Biochemist: The target is a CpXC domain-containing protein from Phytohabitans suffuscus.

Target sequence: MTAEFGCTRCYGEDAAAALAHFRGGGFAHDHAIVRDSHFQVSLHHCTACGQRFVMIFTEFVAMSGDGGDPQYYDVVPVTADEAAQVRVKGGQVDKHYLEFLGSLGAGRRRLSSDWPGGGPGRHSWRVGTFHVVEGY

Starting minibinder: GRRIPVEARVKPDGSVEFLDAPDVKDPEILRLMEQILQRFYREGELRPGMLVPMQDAEGNQYFVFVDVERRHRSSSQ

Computed backbone of the complex, before any changes:
């Protein structure tokens, strides 16, 4: 159950609409924590309601070469305290940091945007702790 | 998805040695990995101890841990 985070624009039932809000300037960028071209962690907030989110991006190397590199985004609602922890712990990107990021999914849904290459993206709400893959 | 670990070493001449790949059964996958690692090495993209996440056409995900052998500049004899 996800009623305690966000608003109908940033956290409504339709994942594609929430993604469109995110991509369309409905989230303000607050901090870049990790800025690797293939692995990114950044903090944002919904401009309509102020709900904070962490965005986690990982790019894989495509072995086939034909469809472009697979890209995966996770946008997870966070409290102010969790956002501060995302910043502070991000001083060292290690196994513990990746586990911490994945733990933010516990008891809440996150926006998952999967672009496996060679086709349209798939967007869904997913619930629970997840594994964060560090890109290269 | 499936997560398949691989350990590889890239030598100074650019050759690739697979140190541990027990769950990779198809030698074509190893050849593709080798080609990618060699390209990254030539382009200066590899760091020692780097994780390179790769994905094949079937969606299998491989996590390639790379040891890069380089000569120490300050230790040259």
């Amino acid at each position: 159950m996800t009623a305690e985070f966000g608003c109908t624009r940033c956290y409504g039932e339709d994942a594609a609409a929430a993604l469109a809000h995110f991509r369309g300037g409905g989230f303000a960028h607050d901090h870049a924590i990790v800025r690797d071209s293939h692995f990114q962690v950044s903090l944002h907030h919904c401009t309509a309601c102020g709900q904070r989110f962490v965005m986690i991006f990982t790019e894989f190397v495509a072995m086939s070469g034909d469809g472009g590199d697979p890209q995966y985004y996770d946008v997870v609602p966070v409290t102010a305290d969790e956002a501060a922890q995302v910043r502070v712990k991000g001083g060292q990107v290690d196994k513990h940091y990746l586990e911490f990021l994945g733990s933010l999914g516990a008891g809440r849904r996150r926006l998952s945007s999967d672009w496996p290459g060679g086709g349209p993206g798939r967007h869904s709400w997913r619930v629970g702790t997840f594994h964060v893959v560090e890109g290269y | 998805g499936r997560r398949i670990p691989v350990e590889a070493r890239v030598k100074p001449d650019g050759s690739v040695e697979f140190l541990d790949a027990p769950d990779v059964k198809d030698p074509e996958i190893l050849r593709l990995m080798e080609q990618i690692l060699q390209r990254f090495y030539r382009e200066g993209e590899l760091r020692p101890g780097m994780l390179v996440p790769m994905q094949d056409a079937e969606g299998n995900q491989y996590f390639v841990f790379v040891d890069v052998e380089r000569r120490h500049r300050s230790s040259s004899q």

Structural biologist: Every structure and binding outcome here is computed, not measured.

Biochemist: In the binder, are Pro22 to Lys, Glu45 to Arg and Gln55 to Arg expected to enhance or reduce affinity?

Structural biologist: They are expected to reduce it. Lys22 makes no steady contact, while Arg45 newly reaches target Tyr136. Strand residue 55 keeps its backbone hydrogen bonds to target Val61 and Met63 but leaves Phe60. As arginine, it forms a salt bridge with target Asp114 yet approaches the like-charged Arg122, which may offset that gain.

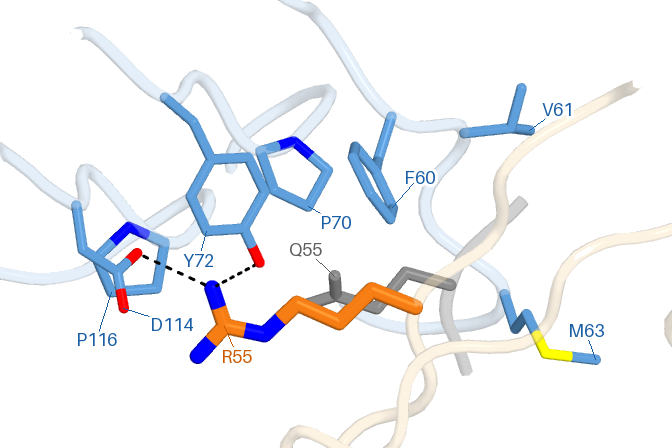
Gln55 to Arg near target Phe60, Asp114 and Pro116, with the old side chain gray, the new orange and the target blue. In every panel, a dashed line is a polar contact in that particular model; the description keeps to bonds found in a majority of the models.

Biochemist: Do Leu32 to Phe, Tyr62 to Gln and Phe63 to Tyr improve affinity?

Structural biologist: No, predicted affinity drops sharply, and no reliable pose emerges. Binder Leu32 and Tyr62 normally touch target Met63, and binder Phe63 meets target Phe60 and Val133. Added bulk or polarity could upset these nonpolar contacts.

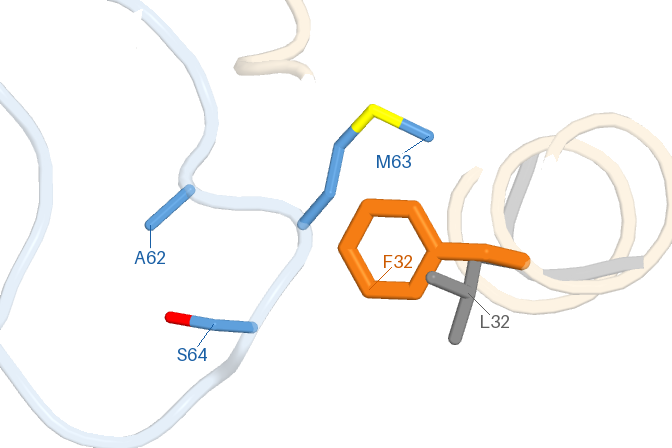
Leu32 to Phe, overlaid on the earlier pose, beside target Ala62, Met63 and Ser64.

Biochemist: Would Ile29 to Arg, Leu32 to Ile and Arg47 to Met disrupt binding?

Structural biologist: No, modelled binding looks undisturbed. Helix positions 29 and 32 still touch target Met63, arginine presumably through its hydrocarbon stem. Loop position 47 loses only a marginal contact with target Tyr136. The starting design remains the current lead.

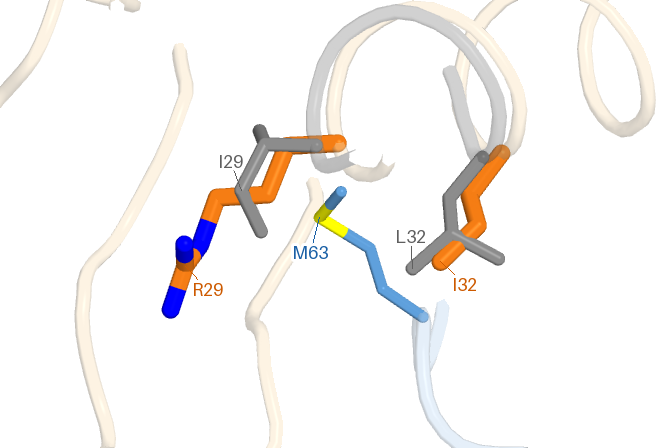
Ile29 to Arg and Leu32 to Ile beside target Met63.

Biochemist: What is expected from Ile29 to Phe, Ile36 to Tyr and Gln61 to Ile?

Structural biologist: A large loss of predicted affinity, with no dependable pose. Both original isoleucines rest against target Met63, and Ile36 also meets target Val61, so rings might crowd them. Binder Gln61, which lies against target Phe60, changes too, leaving the cause unresolved.

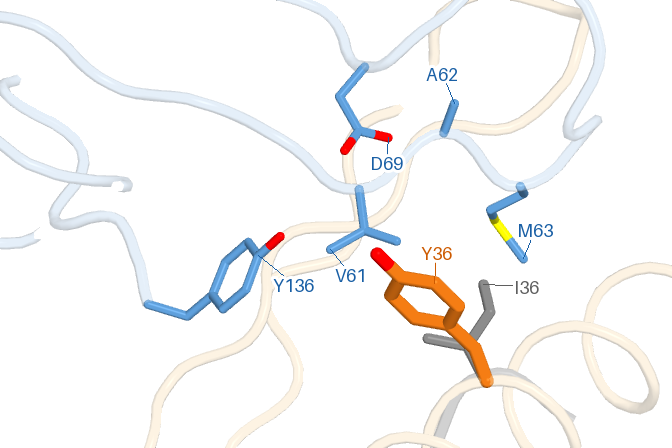
Ile36 to Tyr, overlaid on the earlier pose, near target Val61 and Met63.

Biochemist: Does affinity improve with Met33 to Trp, Met50 to Arg and Ala57 to Val?

Structural biologist: No, it falls steeply in the prediction, and the binder cannot be placed confidently. In the current lead, Met33 contacts target Met63, Met50 contacts target Tyr136, and Ala57 grazes target Ser64. A bulky ring or a charge may fit poorly where a flexible methionine sits.

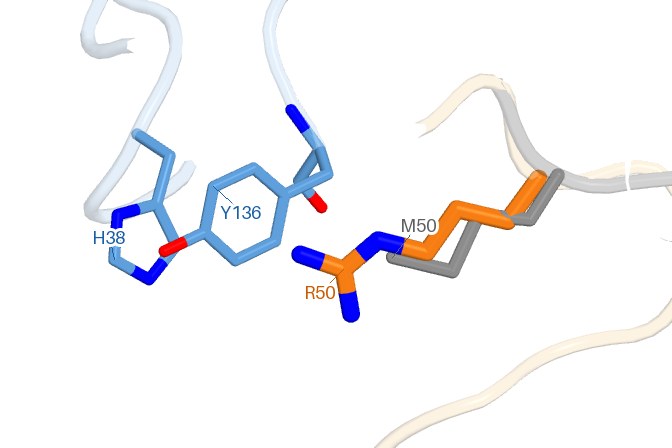
Met50 to Arg, overlaid on the earlier pose, near target His38 and Tyr136.

Biochemist: Would Arg2 to Asn with Phe63 to Leu disrupt binding?

Structural biologist: No, the pair enhances predicted binding and becomes the current lead. Position 2 has no steady contact either way. Binder Leu63 keeps target Val133 but gives up Phe60, and binder Arg3 now also reaches Val133. The smaller leucine may make room, though neither substitution is tested alone.

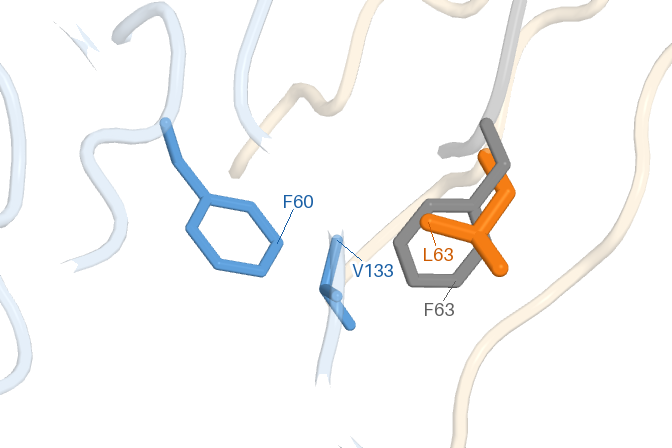
Phe63 to Leu beside target Phe60 and Val133.

Biochemist: Should Ile29 to Val, Phe40 to Met and Leu51 to His raise or lower affinity?

Structural biologist: Neither is expected. Val29 still meets target Met63, and His51, like the leucine, only brushes target Glu134 and Tyr136. Helix residue 40 keeps target Tyr136 but loses Val61, and binder Leu63 leaves target Val133. These losses appear tolerable, but the current lead stays.

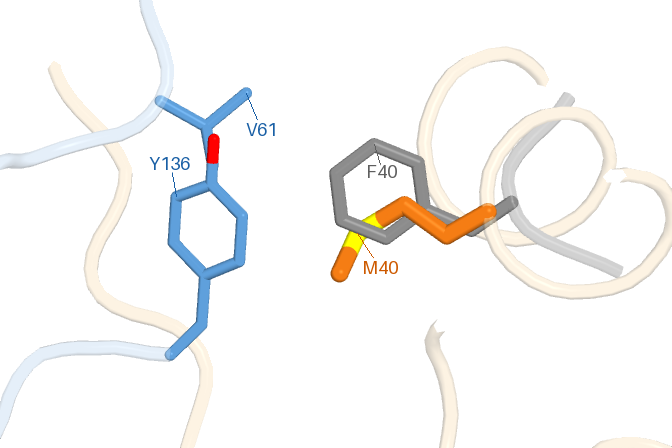
Phe40 to Met near target Val61 and Tyr136.

Biochemist: Do Gln55 to Val and Gln61 to Ile improve affinity?

Structural biologist: No, computed affinity drops greatly, and the pose is uncertain. In the current lead, both glutamines lie against target Phe60 and hydrogen-bond to target Tyr72. Valine and isoleucine side chains cannot make those bonds, which may contribute.

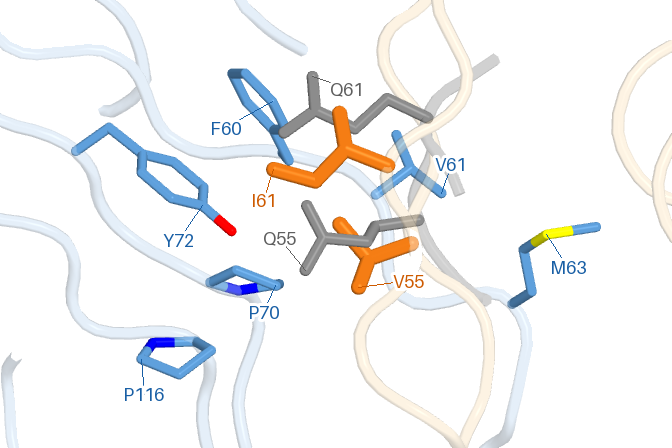
Gln55 to Val and Gln61 to Ile near target Phe60, Pro70 and Tyr72.

Biochemist: Would Ile29 to Leu and Leu63 to Ile disrupt binding?

Structural biologist: No, predicted binding is essentially unchanged, so the current lead stands. Binder residue 29 still touches target Met63, and binder residue 63 still touches target Val133. Both sites seem to accept either isomer.

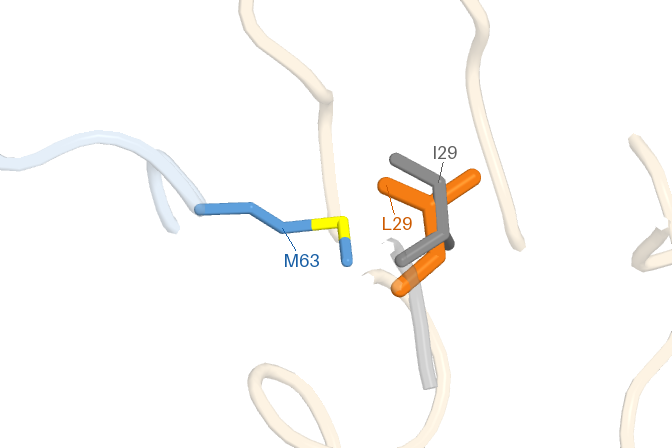
Ile29 to Leu beside target Met63.

Biochemist: Which way do Ile29 to Leu, Gln55 to Trp and Asp56 to Met move affinity?

Structural biologist: It is expected to fall a long way, with no credible pose. Leu29 is tolerated in the previous variant, so suspicion falls on the strand. Tryptophan may be too large for Gln55's place by target Phe60 and Pro70, while replacing Asp56 alters a contact with target Met63.

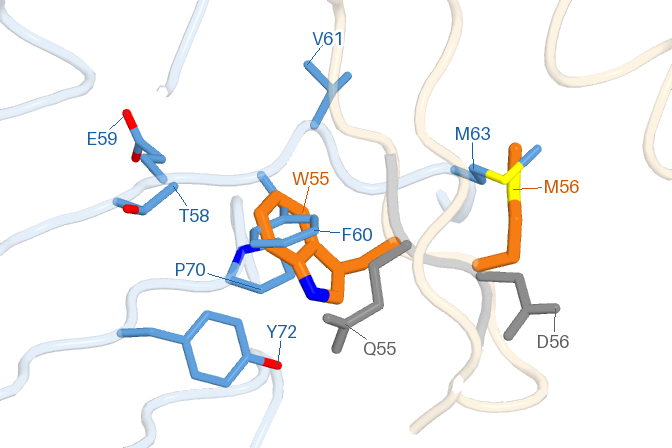
Gln55 to Trp and Asp56 to Met, overlaid on the earlier pose, near target Phe60, Met63 and Pro70.

Biochemist: Is affinity better with Met54 to Leu and Asp56 to Ser?

Structural biologist: No, modelled affinity drops. Leu54 keeps target Met63 and adds Val61, but Ser56 hardly reaches Met63. On the binder helix, Met33 loses target Met63 and Ile36 loses target Val61. The strand's new contact may come at the helix's expense.

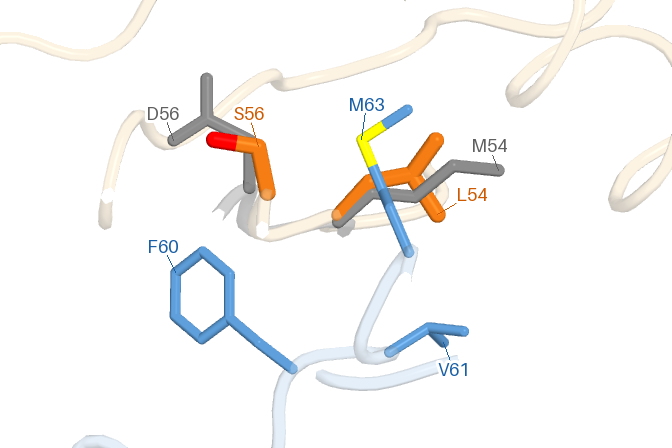
Met54 to Leu and Asp56 to Ser near target Phe60, Val61 and Met63.

Biochemist: Would Ile29 to Leu with Phe40 to Tyr disrupt binding?

Structural biologist: Yes, predicted binding weakens. Both positions keep their partners, but binder Pro53 loses target Tyr136 and binder Asp56 loses target Met63. Since Leu29 is tolerated elsewhere, the added hydroxyl near target Val61 and Tyr136 is the likelier cause.

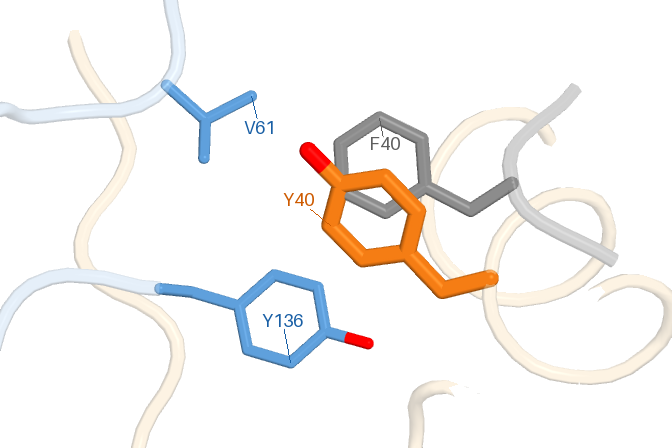
Phe40 to Tyr beside target Val61 and Tyr136.

Biochemist: Are Pro12 to Glu, Gln55 to Arg and Gln61 to Asn expected to enhance or reduce affinity?

Structural biologist: They are expected to enhance it, making this variant the current lead. Glu12 makes no steady contact. Arg55 retains the glutamine's contacts and also packs against target Tyr72, while Asn61 keeps target Phe60 but loses its Tyr72 hydrogen bond. The pose shifts: binder Arg3 trades target Val133 for a salt bridge with Glu134, and binder Phe40 gains target His38 as it and Met50 leave Tyr136. Arg55 also appears in an earlier losing variant, so context probably matters.

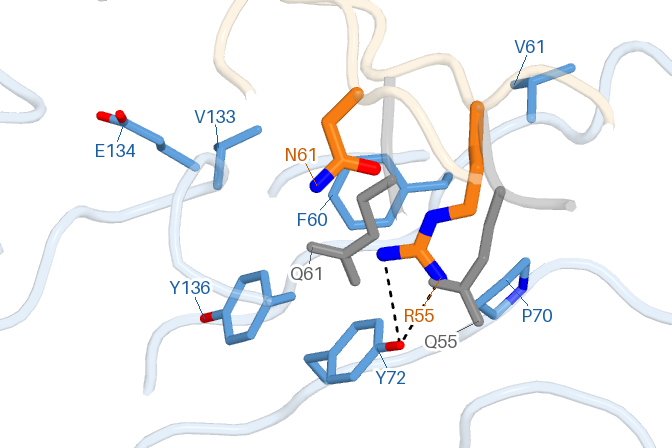
Gln55 to Arg and Gln61 to Asn near target Phe60, Pro70 and Tyr72.

Biochemist: Do Ile36 to Glu, Tyr62 to Gln and Phe65 to Val improve affinity?

Structural biologist: No, predicted affinity plunges, leaving no trustworthy pose. Glu36 would put a charge against the nonpolar target Val61 and Met63, and Gln62 removes a ring from beside Met63. Val65 shortens a strand residue that reaches target Asp94. Any of these could contribute.

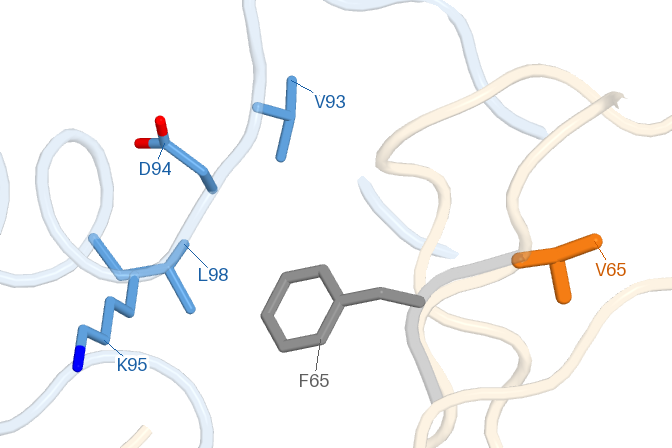
Phe65 to Val, overlaid on the earlier pose, near target Asp94, Lys95 and Leu98.

Biochemist: Would Phe40 to Lys, Val52 to Ser and Arg55 to Tyr disrupt binding?

Structural biologist: Yes, severely in the model, which finds no convincing pose. Lysine brings charge to Phe40's site by target His38 and Val61, and serine adds polarity where Val52 skims that same valine. A rigid tyrosine may not follow Arg55's path past target Phe60, Pro70 and Tyr72.

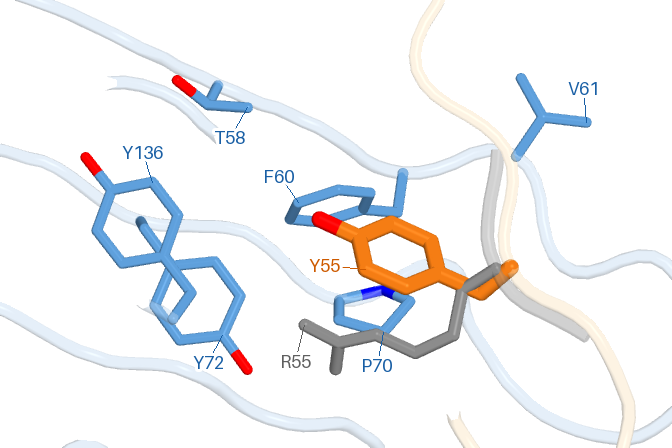
Arg55 to Tyr, overlaid on the earlier pose, near target Phe60, Pro70 and Tyr72.

Biochemist: Should Arg55 to Gln, Ala57 to Gly and Asn61 to Arg raise or lower affinity?

Structural biologist: They are expected to raise it, and this variant becomes the current lead. Gln55 keeps its backbone bonds and target Pro70 but releases Phe60 and Tyr72. Binder Arg61 lies against both rings and hydrogen-bonds to Tyr72, plausibly thanks to its long stem and polar tip. Gly57 makes no steady contact. Binder Leu63 leaves target Val133, while binder Arg3 gains target Phe60, Tyr136 and a hydrogen bond to the His131 backbone. No single substitution can take the credit.

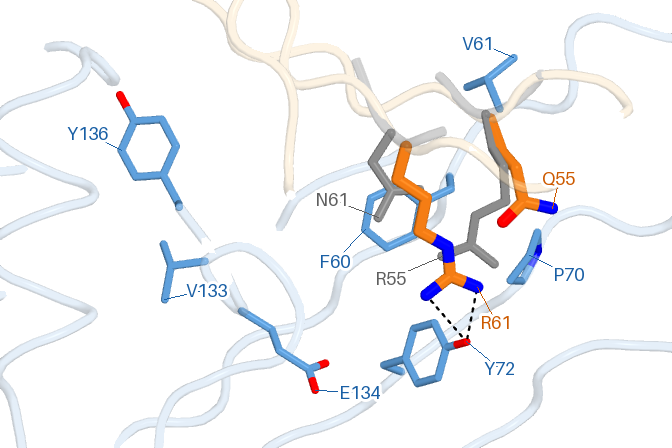
Arg55 to Gln and Asn61 to Arg near target Phe60, Pro70 and Tyr72.

Biochemist: Which design is best overall?

Structural biologist: That one, with a confidently modelled interface and far better predicted binding than the start. It carries Arg2 to Asn, Pro12 to Glu, Ala57 to Gly, Gln61 to Arg and Phe63 to Leu.

Final sequence: GNRIPVEARVKEDGSVEFLDAPDVKDPEILRLMEQILQRFYREGELRPGMLVPMQDGEGNRYLVFVDVERRHRSSSQ

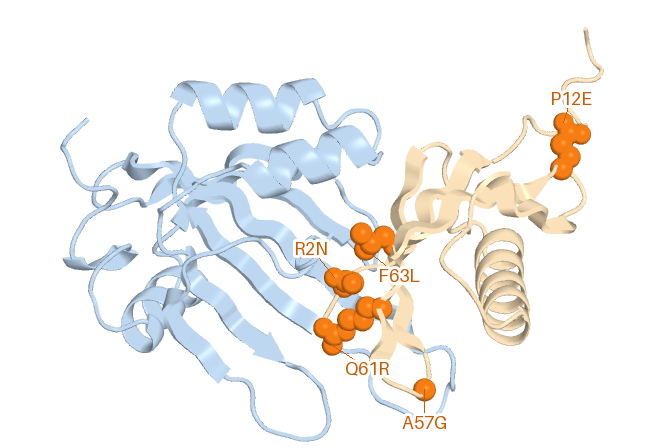
The final complex, with the target pale blue, the binder pale orange and side chains that differ from the start as orange spheres.

Biochemist: What does this target want from a binder?

Structural biologist: The predictions favor a strand whose backbone pairs with target Val61 and Met63 through binder Pro53 and Gln55. Around target Met63, they favor largely nonpolar packing from binder Leu32, Met33, Ile36, Met54 and Tyr62, with position 29 more permissive. Binder Phe40 covers target His38 and Val61, while binder Leu51 and Phe65 meet target Leu98.

Near target Phe60 and Tyr72, they favor flexible hydrogen-bonding side chains: glutamine or arginine at binder 55, and arginine at 61 in the best combination. Leucine or isoleucine suits binder 63, and binder Arg3 and Arg47 form salt bridges with target Glu134 and Asp36.

The predictions argue against new aromatic bulk around target Met63, charge at binder 36 or 40, glutamine at 62, valine or rings at 55, isoleucine at 61, and replacing Asp56. Those warnings come from combined substitutions, so each is tentative.